Researcher: The target is a DUF2384 domain-containing protein from Gammaproteobacteria.

Target sequence: MTTDIWNPTQKSIQSSYVINMTFLQSIIQLMEDNDSLSVESLLTHEEQQKHRFIMQLPKEQWFAIKDSLSVDDIHLLIKFFTLAEMQFSDWTGKEKSPVIWLTKILRQKGKILEKELLLWIKENSSNKFLPYGAL

Starting minibinder: GKKELKKQFEKVMKEIEKLIKKYKNDKKIVEGLKELYLSFKAAAEFYGVDDEDDDDNDIYFKNPEYLREAISRFEFLKKEYENYVRKYIQ

Computed backbone of the complex, before any changes:
Amino acid sequence: MTTDIWNPTQKSIQSSYVINMTFLQSIIQLMEDNDSLSVESLLTHEEQQKHRFIMQLPKEQWFAIKDSLSVDDIHLLIKFFTLAEMQFSDWTGKEKSPVIWLTKILRQKGKILEKELLLWIKENSSNKFLPYGAL
Amino acid sequence: GKKELKKQFEKVMKEIEKLIKKYKNDKKIVEGLKELYLSFKAAAEFYGVDDEDDDDNDIYFKNPEYLREAISRFEFLKKEYENYVRKYIQ
């Protein structure tokens, strides 16, 4: 990244990857059936590589699909993306993590992130851009 | 409340922007300052401190535990920022 010009309000340049609703719906279904903290087996290595850039999409893509996601869908996706960032190679979201955007969508639907889910995220993520407890 | 917390986020983030411009020729300082800025921005977005449609946000920030969590996150980041400035900027 060059340091000559920096504009913190500039939206990230959209990559060729765009949100695929069929993929998201398949993830939601897999997470409905998944009682484990492991998500590694939910996607093949090839699927992980194909979709890795979903972790870096601008918030506008997530907001564009908010009406297609229920509150329950959002909760499952928050858990999935929290775990996927830790368990899938190259799924690095940092400050662009879908967890942040999905949390904003949840609030737009009149819900907040419950304390239990917030603590769960804190326990299961090392992403320093997501809230975590005191050291 | 929320209004005071939002002002505090904005003040620190503007300070960081000014420092980035001032130290633009020191790549290590700029990199560290950008990471701090992004940490504040991500926290503000996560808790909804900067939400544009904020009537519903006022309801959330009336919850004392939610407000306390958001304030705690801001104070943690502010301490990190102040430590960084003390060590590398001054």

Modeller: Every structure and every effect on binding here is computed, not measured.

Researcher: Would the binder edits p.Glu17Val + p.Ala42Leu + p.Glu45Gln + p.Glu69Leu be a predicted gain or loss for binding?

Modeller: A large loss. In the starting design, Glu17 touches target Pro8, Ala42 rests against target Phe129, and Glu45 and Glu69 form salt bridges with target Lys59 and Lys122. The mutant cannot be placed reliably on the target, and no single edit can be blamed. The starting design remains the parent.

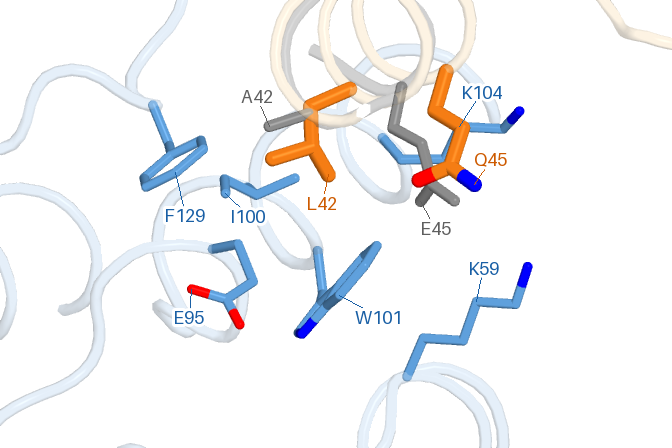
p.Glu45Gln and p.Ala42Leu near target Lys59, Trp101 and Phe129, with old side chains gray, new ones orange and target residues blue. In every panel, a dashed line is a polar contact in that particular model; the text follows the consensus of the predictions, so the two can differ.

Researcher: What does p.Ser39Lys do to predicted affinity?

Modeller: It raises it, so this mutant becomes the parent. Both serine and lysine at this helix 2 position touch target Phe129. Lysine's longer hydrocarbon stem may cover the ring better, but binder Glu35 also loses its salt bridge to target Lys128, so the contacts don't clearly explain the gain.

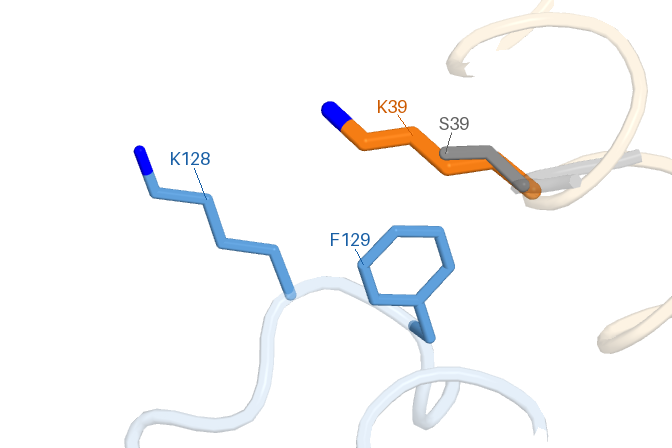
p.Ser39Lys with target Lys128 and Phe129.

Researcher: Sort p.Glu75Asn by prediction: stronger binder, weaker binder or no change.

Modeller: No change, and the parent stays. Neither side chain at this helix 4 position keeps a lasting contact with the target, which probably makes the charge dispensable.

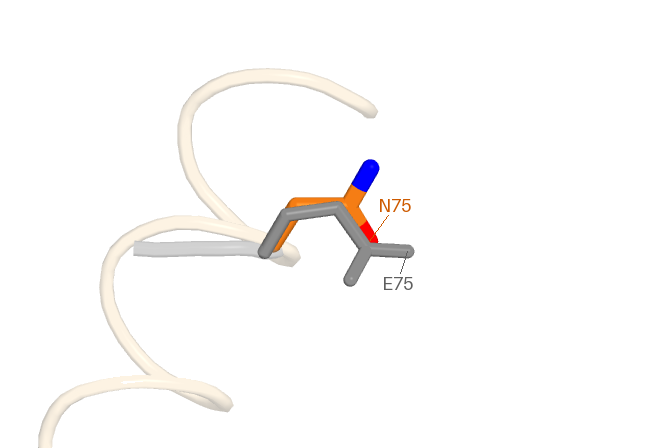
p.Glu75Asn, with no target residue near enough to draw.

Researcher: Is p.Glu35Gln + p.Tyr47His + p.Gly48Glu + p.Glu65Val predicted to be the better binder?

Modeller: No, much worse. Gln35 and His47 only graze target Phe129 and Pro131, where the old residues made firm contact. Glu48 merely brushes target Lys104 and Arg107, and Val65 gives up the salt bridge to target Lys115. The binder shifts, and its Phe46 leaves target Leu113 and Leu118. The edits' separate effects are unknown, and none is kept.

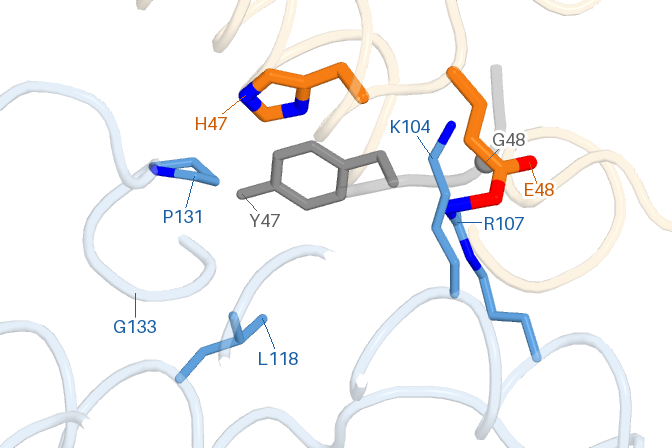
p.Tyr47His and p.Gly48Glu with target Lys104, Arg107 and Pro131.

Researcher: Does p.Val12Ala + p.Asn57Met + p.Tyr60Trp + p.Ser72Glu improve the modelled interface?

Modeller: Yes, predicted binding improves, and all four edits join the parent. Curiously, none of the new side chains holds a steady target contact. Tyr60, in helix 3, lay against target Arg107, Lys111 and Ile112, and Trp60 lets go of them. Meanwhile, binder Asn63 and Tyr66 settle against target Ile112, and Tyr66 hydrogen-bonds to target Arg107. The benefit may be indirect, and I can't assign it to one edit.

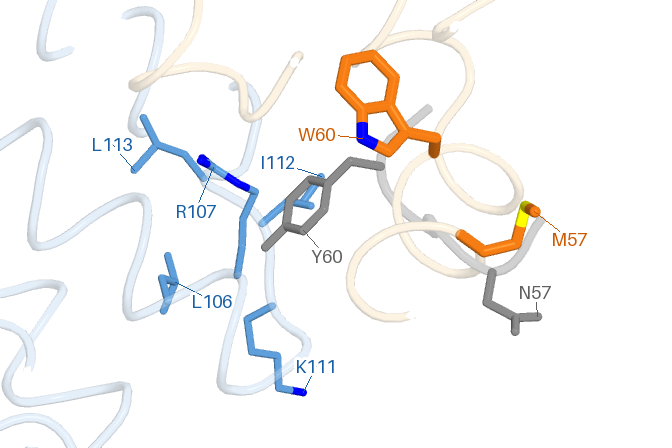
p.Tyr60Trp and p.Asn57Met near target Arg107, Lys111 and Ile112.

Researcher: Is the binder expected to bind better or worse after p.Phe46Ile?

Modeller: Far worse. Phe46, in helix 2, fills a hydrophobic patch formed by target Ile100, Leu113, Leu118, Leu130 and Pro131, while its backbone hydrogen-bonds to target Arg107. Isoleucine keeps that bond but misses Leu113 and Leu118. It is hydrophobic too, but apparently too short to span the patch. Phe46 stays.

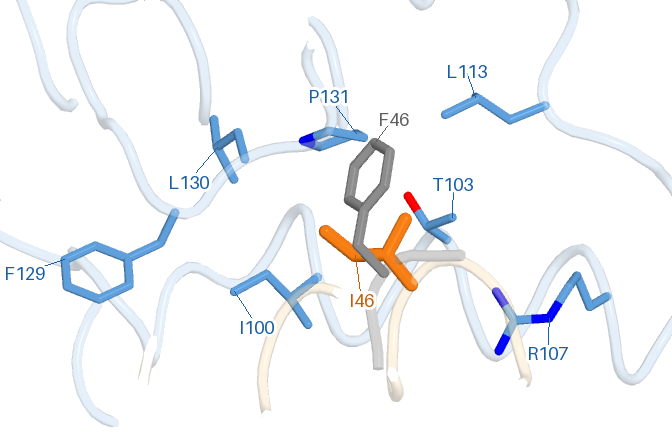
p.Phe46Ile with target Ile100, Leu113, Leu130 and Pro131.

Researcher: Would p.Glu69Tyr be a predicted gain or loss?

Modeller: Neither, so the parent is unchanged. Glu69, in helix 4, lies against target Leu118 and pairs with target Lys122. Tyrosine loses the salt bridge but keeps the leucine contact. That suggests the charge is optional if the side chain still reaches the target.

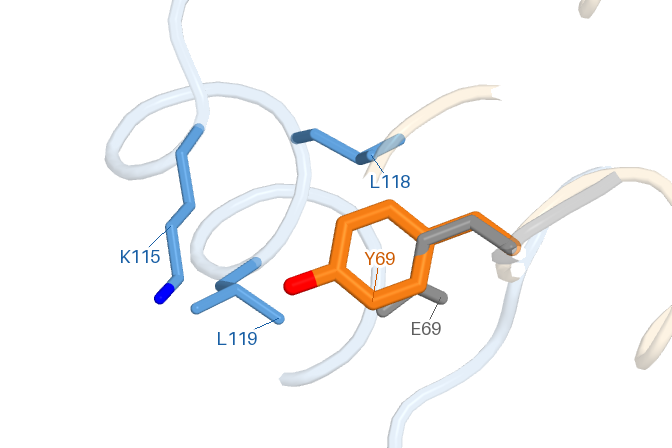
p.Glu69Tyr near target Lys115, Leu118 and Leu119, with the old binder overlaid on the new pose.

Researcher: How does p.Asp51Leu affect computed affinity?

Modeller: It reduces it. From the loop after helix 2, Asp51 forms salt bridges with target Lys104 and Arg107. Leucine has no charge to offer them and finds no other stable contact, which likely accounts for the drop. The aspartate is retained.

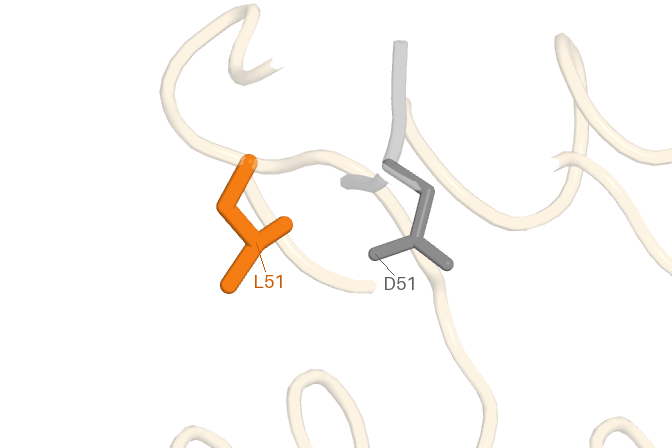
p.Asp51Leu, with the old binder overlaid on the new pose and no target residue near enough to draw.

Researcher: Which predicted bin does p.Phe46Leu fall in: stronger, weaker or unchanged?

Modeller: Weaker, though less severely than with isoleucine, and it is dropped. Leucine keeps target Ile100 and Pro131 and picks up Thr103, but loses Leu113, Leu118 and Leu130. Binder Tyr47 also comes away from target Pro131. Again, a smaller aliphatic group seems unable to replace the ring.

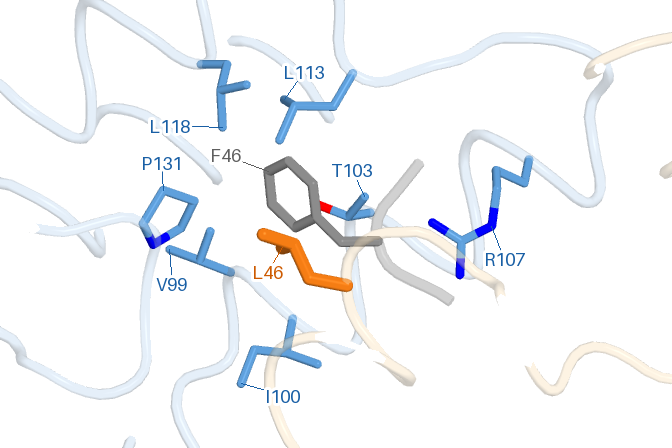
p.Phe46Leu with target Ile100, Thr103, Leu113, Leu118 and Pro131.

Researcher: Is p.Glu69Thr predicted to bind better than the parent?

Modeller: No, worse, so Glu69 stays. Threonine reaches neither target Lys122 nor Leu118. Since tyrosine lost the salt bridge without penalty, the likelier cost is the missing Leu118 contact, although threonine also suits helices less well.

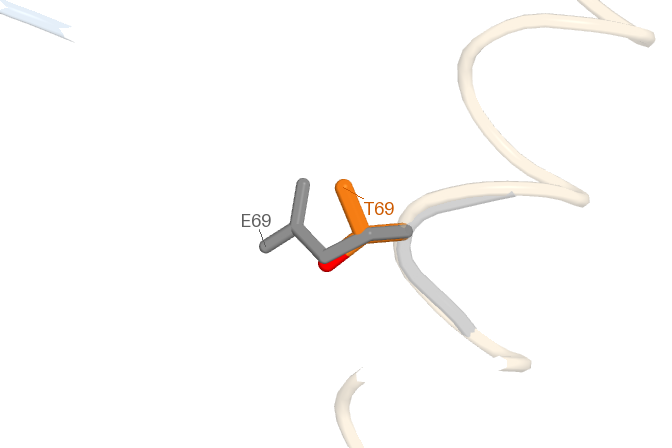
p.Glu69Thr, with the old binder overlaid on the new pose and no target residue near enough to draw.

Researcher: Does p.Glu45Ile improve complementarity in the model?

Modeller: No, predicted binding worsens greatly, and the edit is discarded. Glu45, in helix 2, pairs with target Lys59, leans on Trp101 and bonds to Arg107 through its backbone. Isoleucine instead touches target Ile100, and its backbone bond moves to Lys104. Binder Phe46 loses that same Ile100, so the branched side chain may be crowding its neighbour.

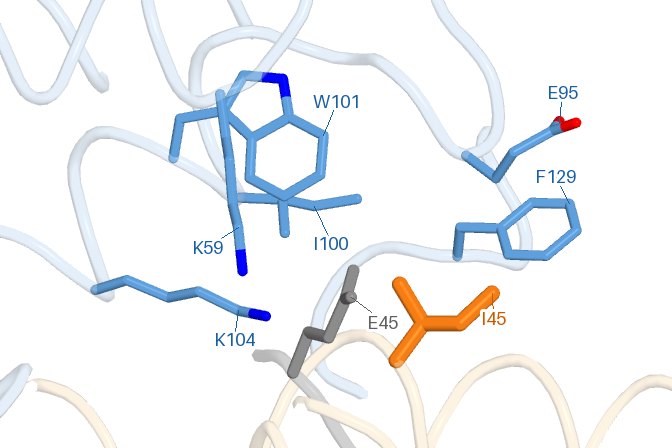
p.Glu45Ile with target Lys59, Ile100, Trp101 and Lys104.

Researcher: Is binding expected to be better or worse after p.Ala42Arg + p.Gly48Asp + p.Asn63Phe + p.Arg73Phe?

Modeller: Much worse, and the parent stands. There, Ala42 nestles against target Glu95 and Phe129, Gly48 skims target Arg107, Asn63 touches target Ile112, and Arg73 hydrogen-bonds to the backbone of target Lys128 and Leu130. The mutant has no trustworthy bound arrangement. Both mutants that enlarge Ala42 have now fared badly, but each carries other edits.

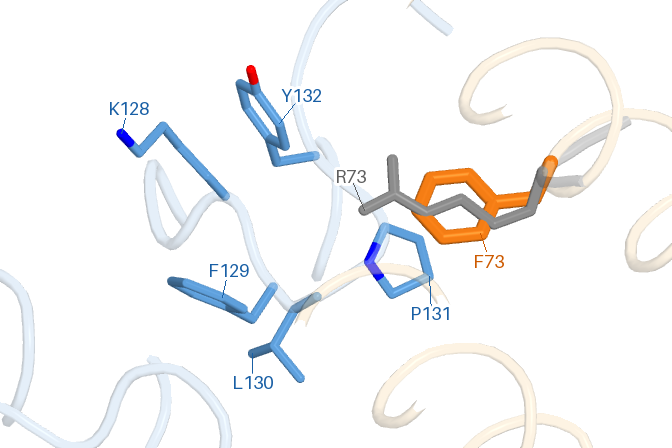
p.Arg73Phe near target Lys128, Leu130 and Pro131, with the mutant overlaid on the parent's pose.

Researcher: Is p.Phe46Val a gain or a loss in the predictions?

Modeller: A large loss, so it isn't kept. Valine retains target Ile100, Pro131 and the backbone bond to Arg107, but none of the patch's leucines. Valine and isoleucine both branch close to the backbone, which is awkward in a helix and may explain why they fare worse than leucine.

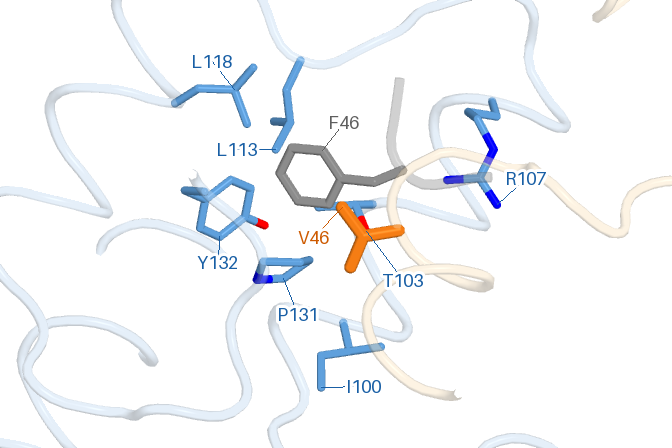
p.Phe46Val with target Ile100, Leu113, Leu118 and Pro131.

Researcher: What happens to predicted affinity with p.Glu45Arg?

Modeller: It falls sharply, and Glu45 stays. Arginine still touches target Trp101, but the salt bridge to Lys59 is gone. The binder shifts, and its Phe46 loses target Leu130. A long, positive side chain is plausibly unwelcome among target Lys59, Lys104 and Arg107.

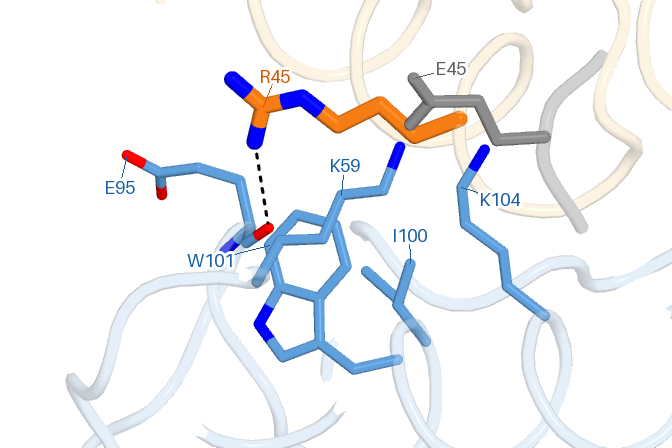
p.Glu45Arg with target Lys59, Trp101 and Lys104.

Researcher: Sort p.Glu45Ala into stronger, weaker or unchanged predicted binding.

Modeller: Unchanged, so the parent is kept. Alanine gives up target Lys59 and Trp101, leaving just the backbone bond to Arg107. The salt bridge therefore looks expendable. Isoleucine and arginine probably suffer from what they introduce, awkward bulk or positive charge, more than from what they remove.

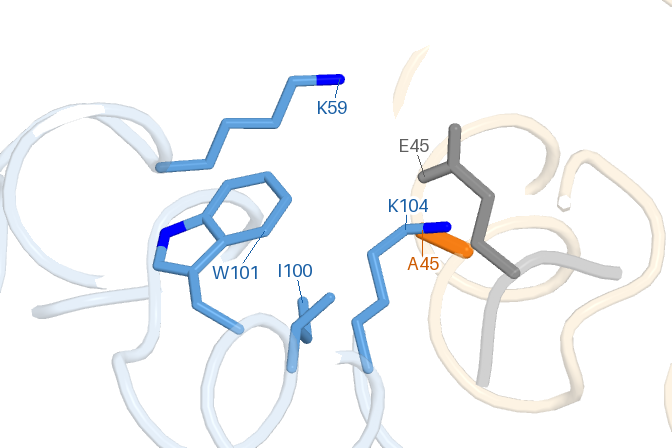
p.Glu45Ala with target Lys59, Ile100, Trp101 and Lys104.

Researcher: Is p.Arg73Val the better binder by prediction?

Modeller: No, it is worse and is set aside. Arg73 reaches from helix 4 to the backbone of target Lys128 and Leu130. Valine touches target Pro131, but its side chain cannot donate hydrogen bonds. Binder Glu69 also loses target Leu118 and Lys122, suggesting that the arginine helps hold this helix in place.

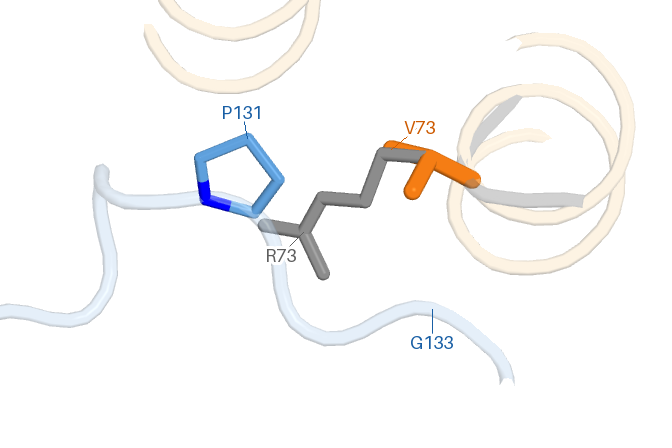
p.Arg73Val near target Pro131 and Gly133, with the old binder overlaid on the new pose.

Researcher: Does p.Ala42Asn improve the modelled fit?

Modeller: No, predicted binding worsens greatly, and Ala42 stays. Alanine's methyl group sits against target Glu95 and Phe129, whereas the asparagine mutant has no dependable placement. I infer that there is little room here for a larger, polar group. That fits the leucine and arginine mutants too, without proving that this position caused their losses.

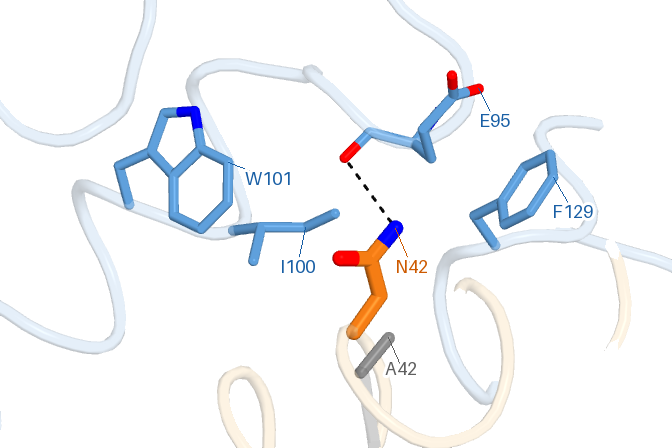
p.Ala42Asn with target Glu95, Ile100, Trp101 and Phe129.

Researcher: Should we expect better or worse binding after p.Arg73Leu?

Modeller: Worse, so Arg73 stays. Like valine, leucine trades the hydrogen bonds for contact with target Pro131, and binder Glu69 again loses target Leu118. Leucine suits helices well, so the common problem is probably the missing bonds to the target's backbone.

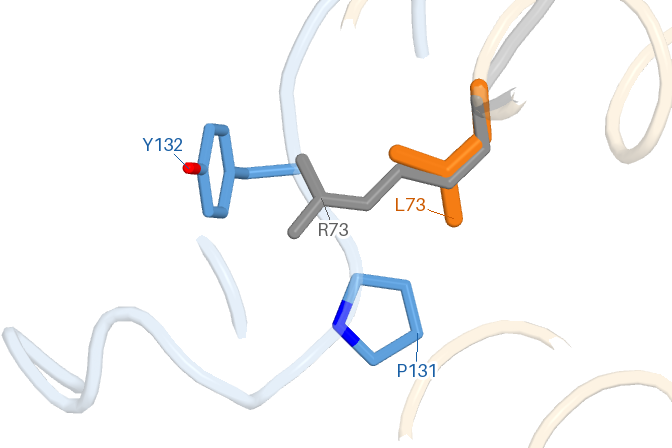
p.Arg73Leu near target Pro131 and Tyr132, with the old binder overlaid on the new pose.

Researcher: Would p.Asp51Glu be a computed gain or loss?

Modeller: Neither, and the parent stays. Glutamate preserves the salt bridges with target Lys104 and Arg107. Taken with the leucine result, this suggests that negative charge matters here more than exact length.

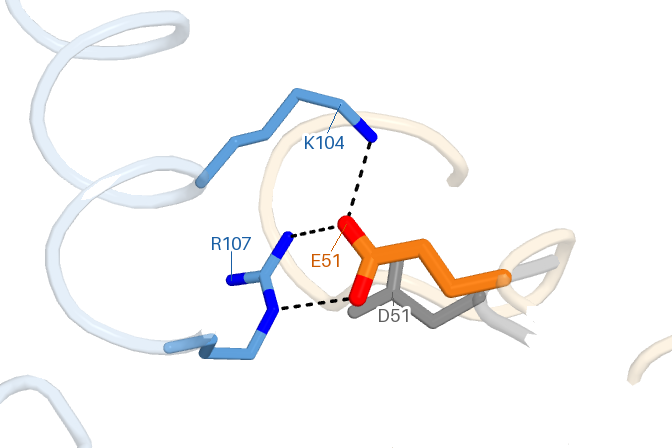
p.Asp51Glu with target Lys104 and Arg107.

Researcher: Which design comes out best overall?

Modeller: The current parent, which carries p.Val12Ala + p.Ser39Lys + p.Asn57Met + p.Tyr60Trp + p.Ser72Glu. It is predicted to bind better than the starting design, with a confidently modelled interface.

Its sequence is: GKKELKKQFEKAMKEIEKLIKKYKNDKKIVEGLKELYLKFKAAAEFYGVDDEDDDDMDIWFKNPEYLREAIERFEFLKKEYENYVRKYIQ

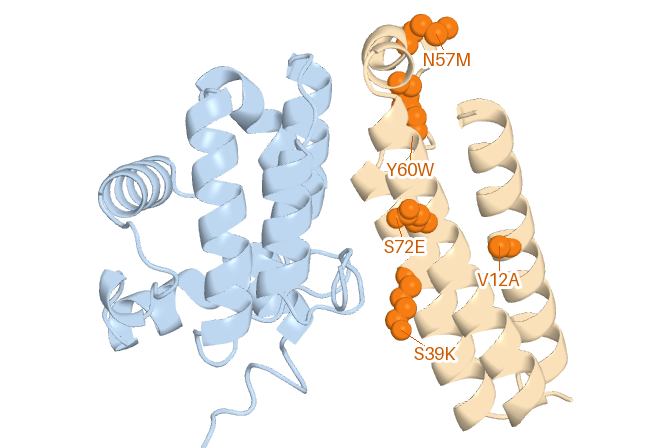
The final complex, with the target pale blue, the binder pale orange and side chains that differ from the start as orange spheres.

Researcher: What does this target want from a binder?

Modeller: The predictions favor phenylalanine at binder position 46, spanning the target's hydrophobic patch from Ile100 to Leu113, Leu118 and Pro131. They favor a small alanine at 42 and lysine over serine at 39, both against target Phe129. Position 51 wants an acid for target Lys104 and Arg107, and position 73 an arginine for the backbone of target Lys128 and Leu130. Position 69 seems to need enough reach to touch target Leu118, as glutamate and tyrosine have, while 45 accepts glutamate or alanine.

They disfavor smaller aliphatic residues at 46, asparagine and probably other larger groups at 42, isoleucine or arginine at 45, threonine at 69, and aliphatic replacements at 51 or 73.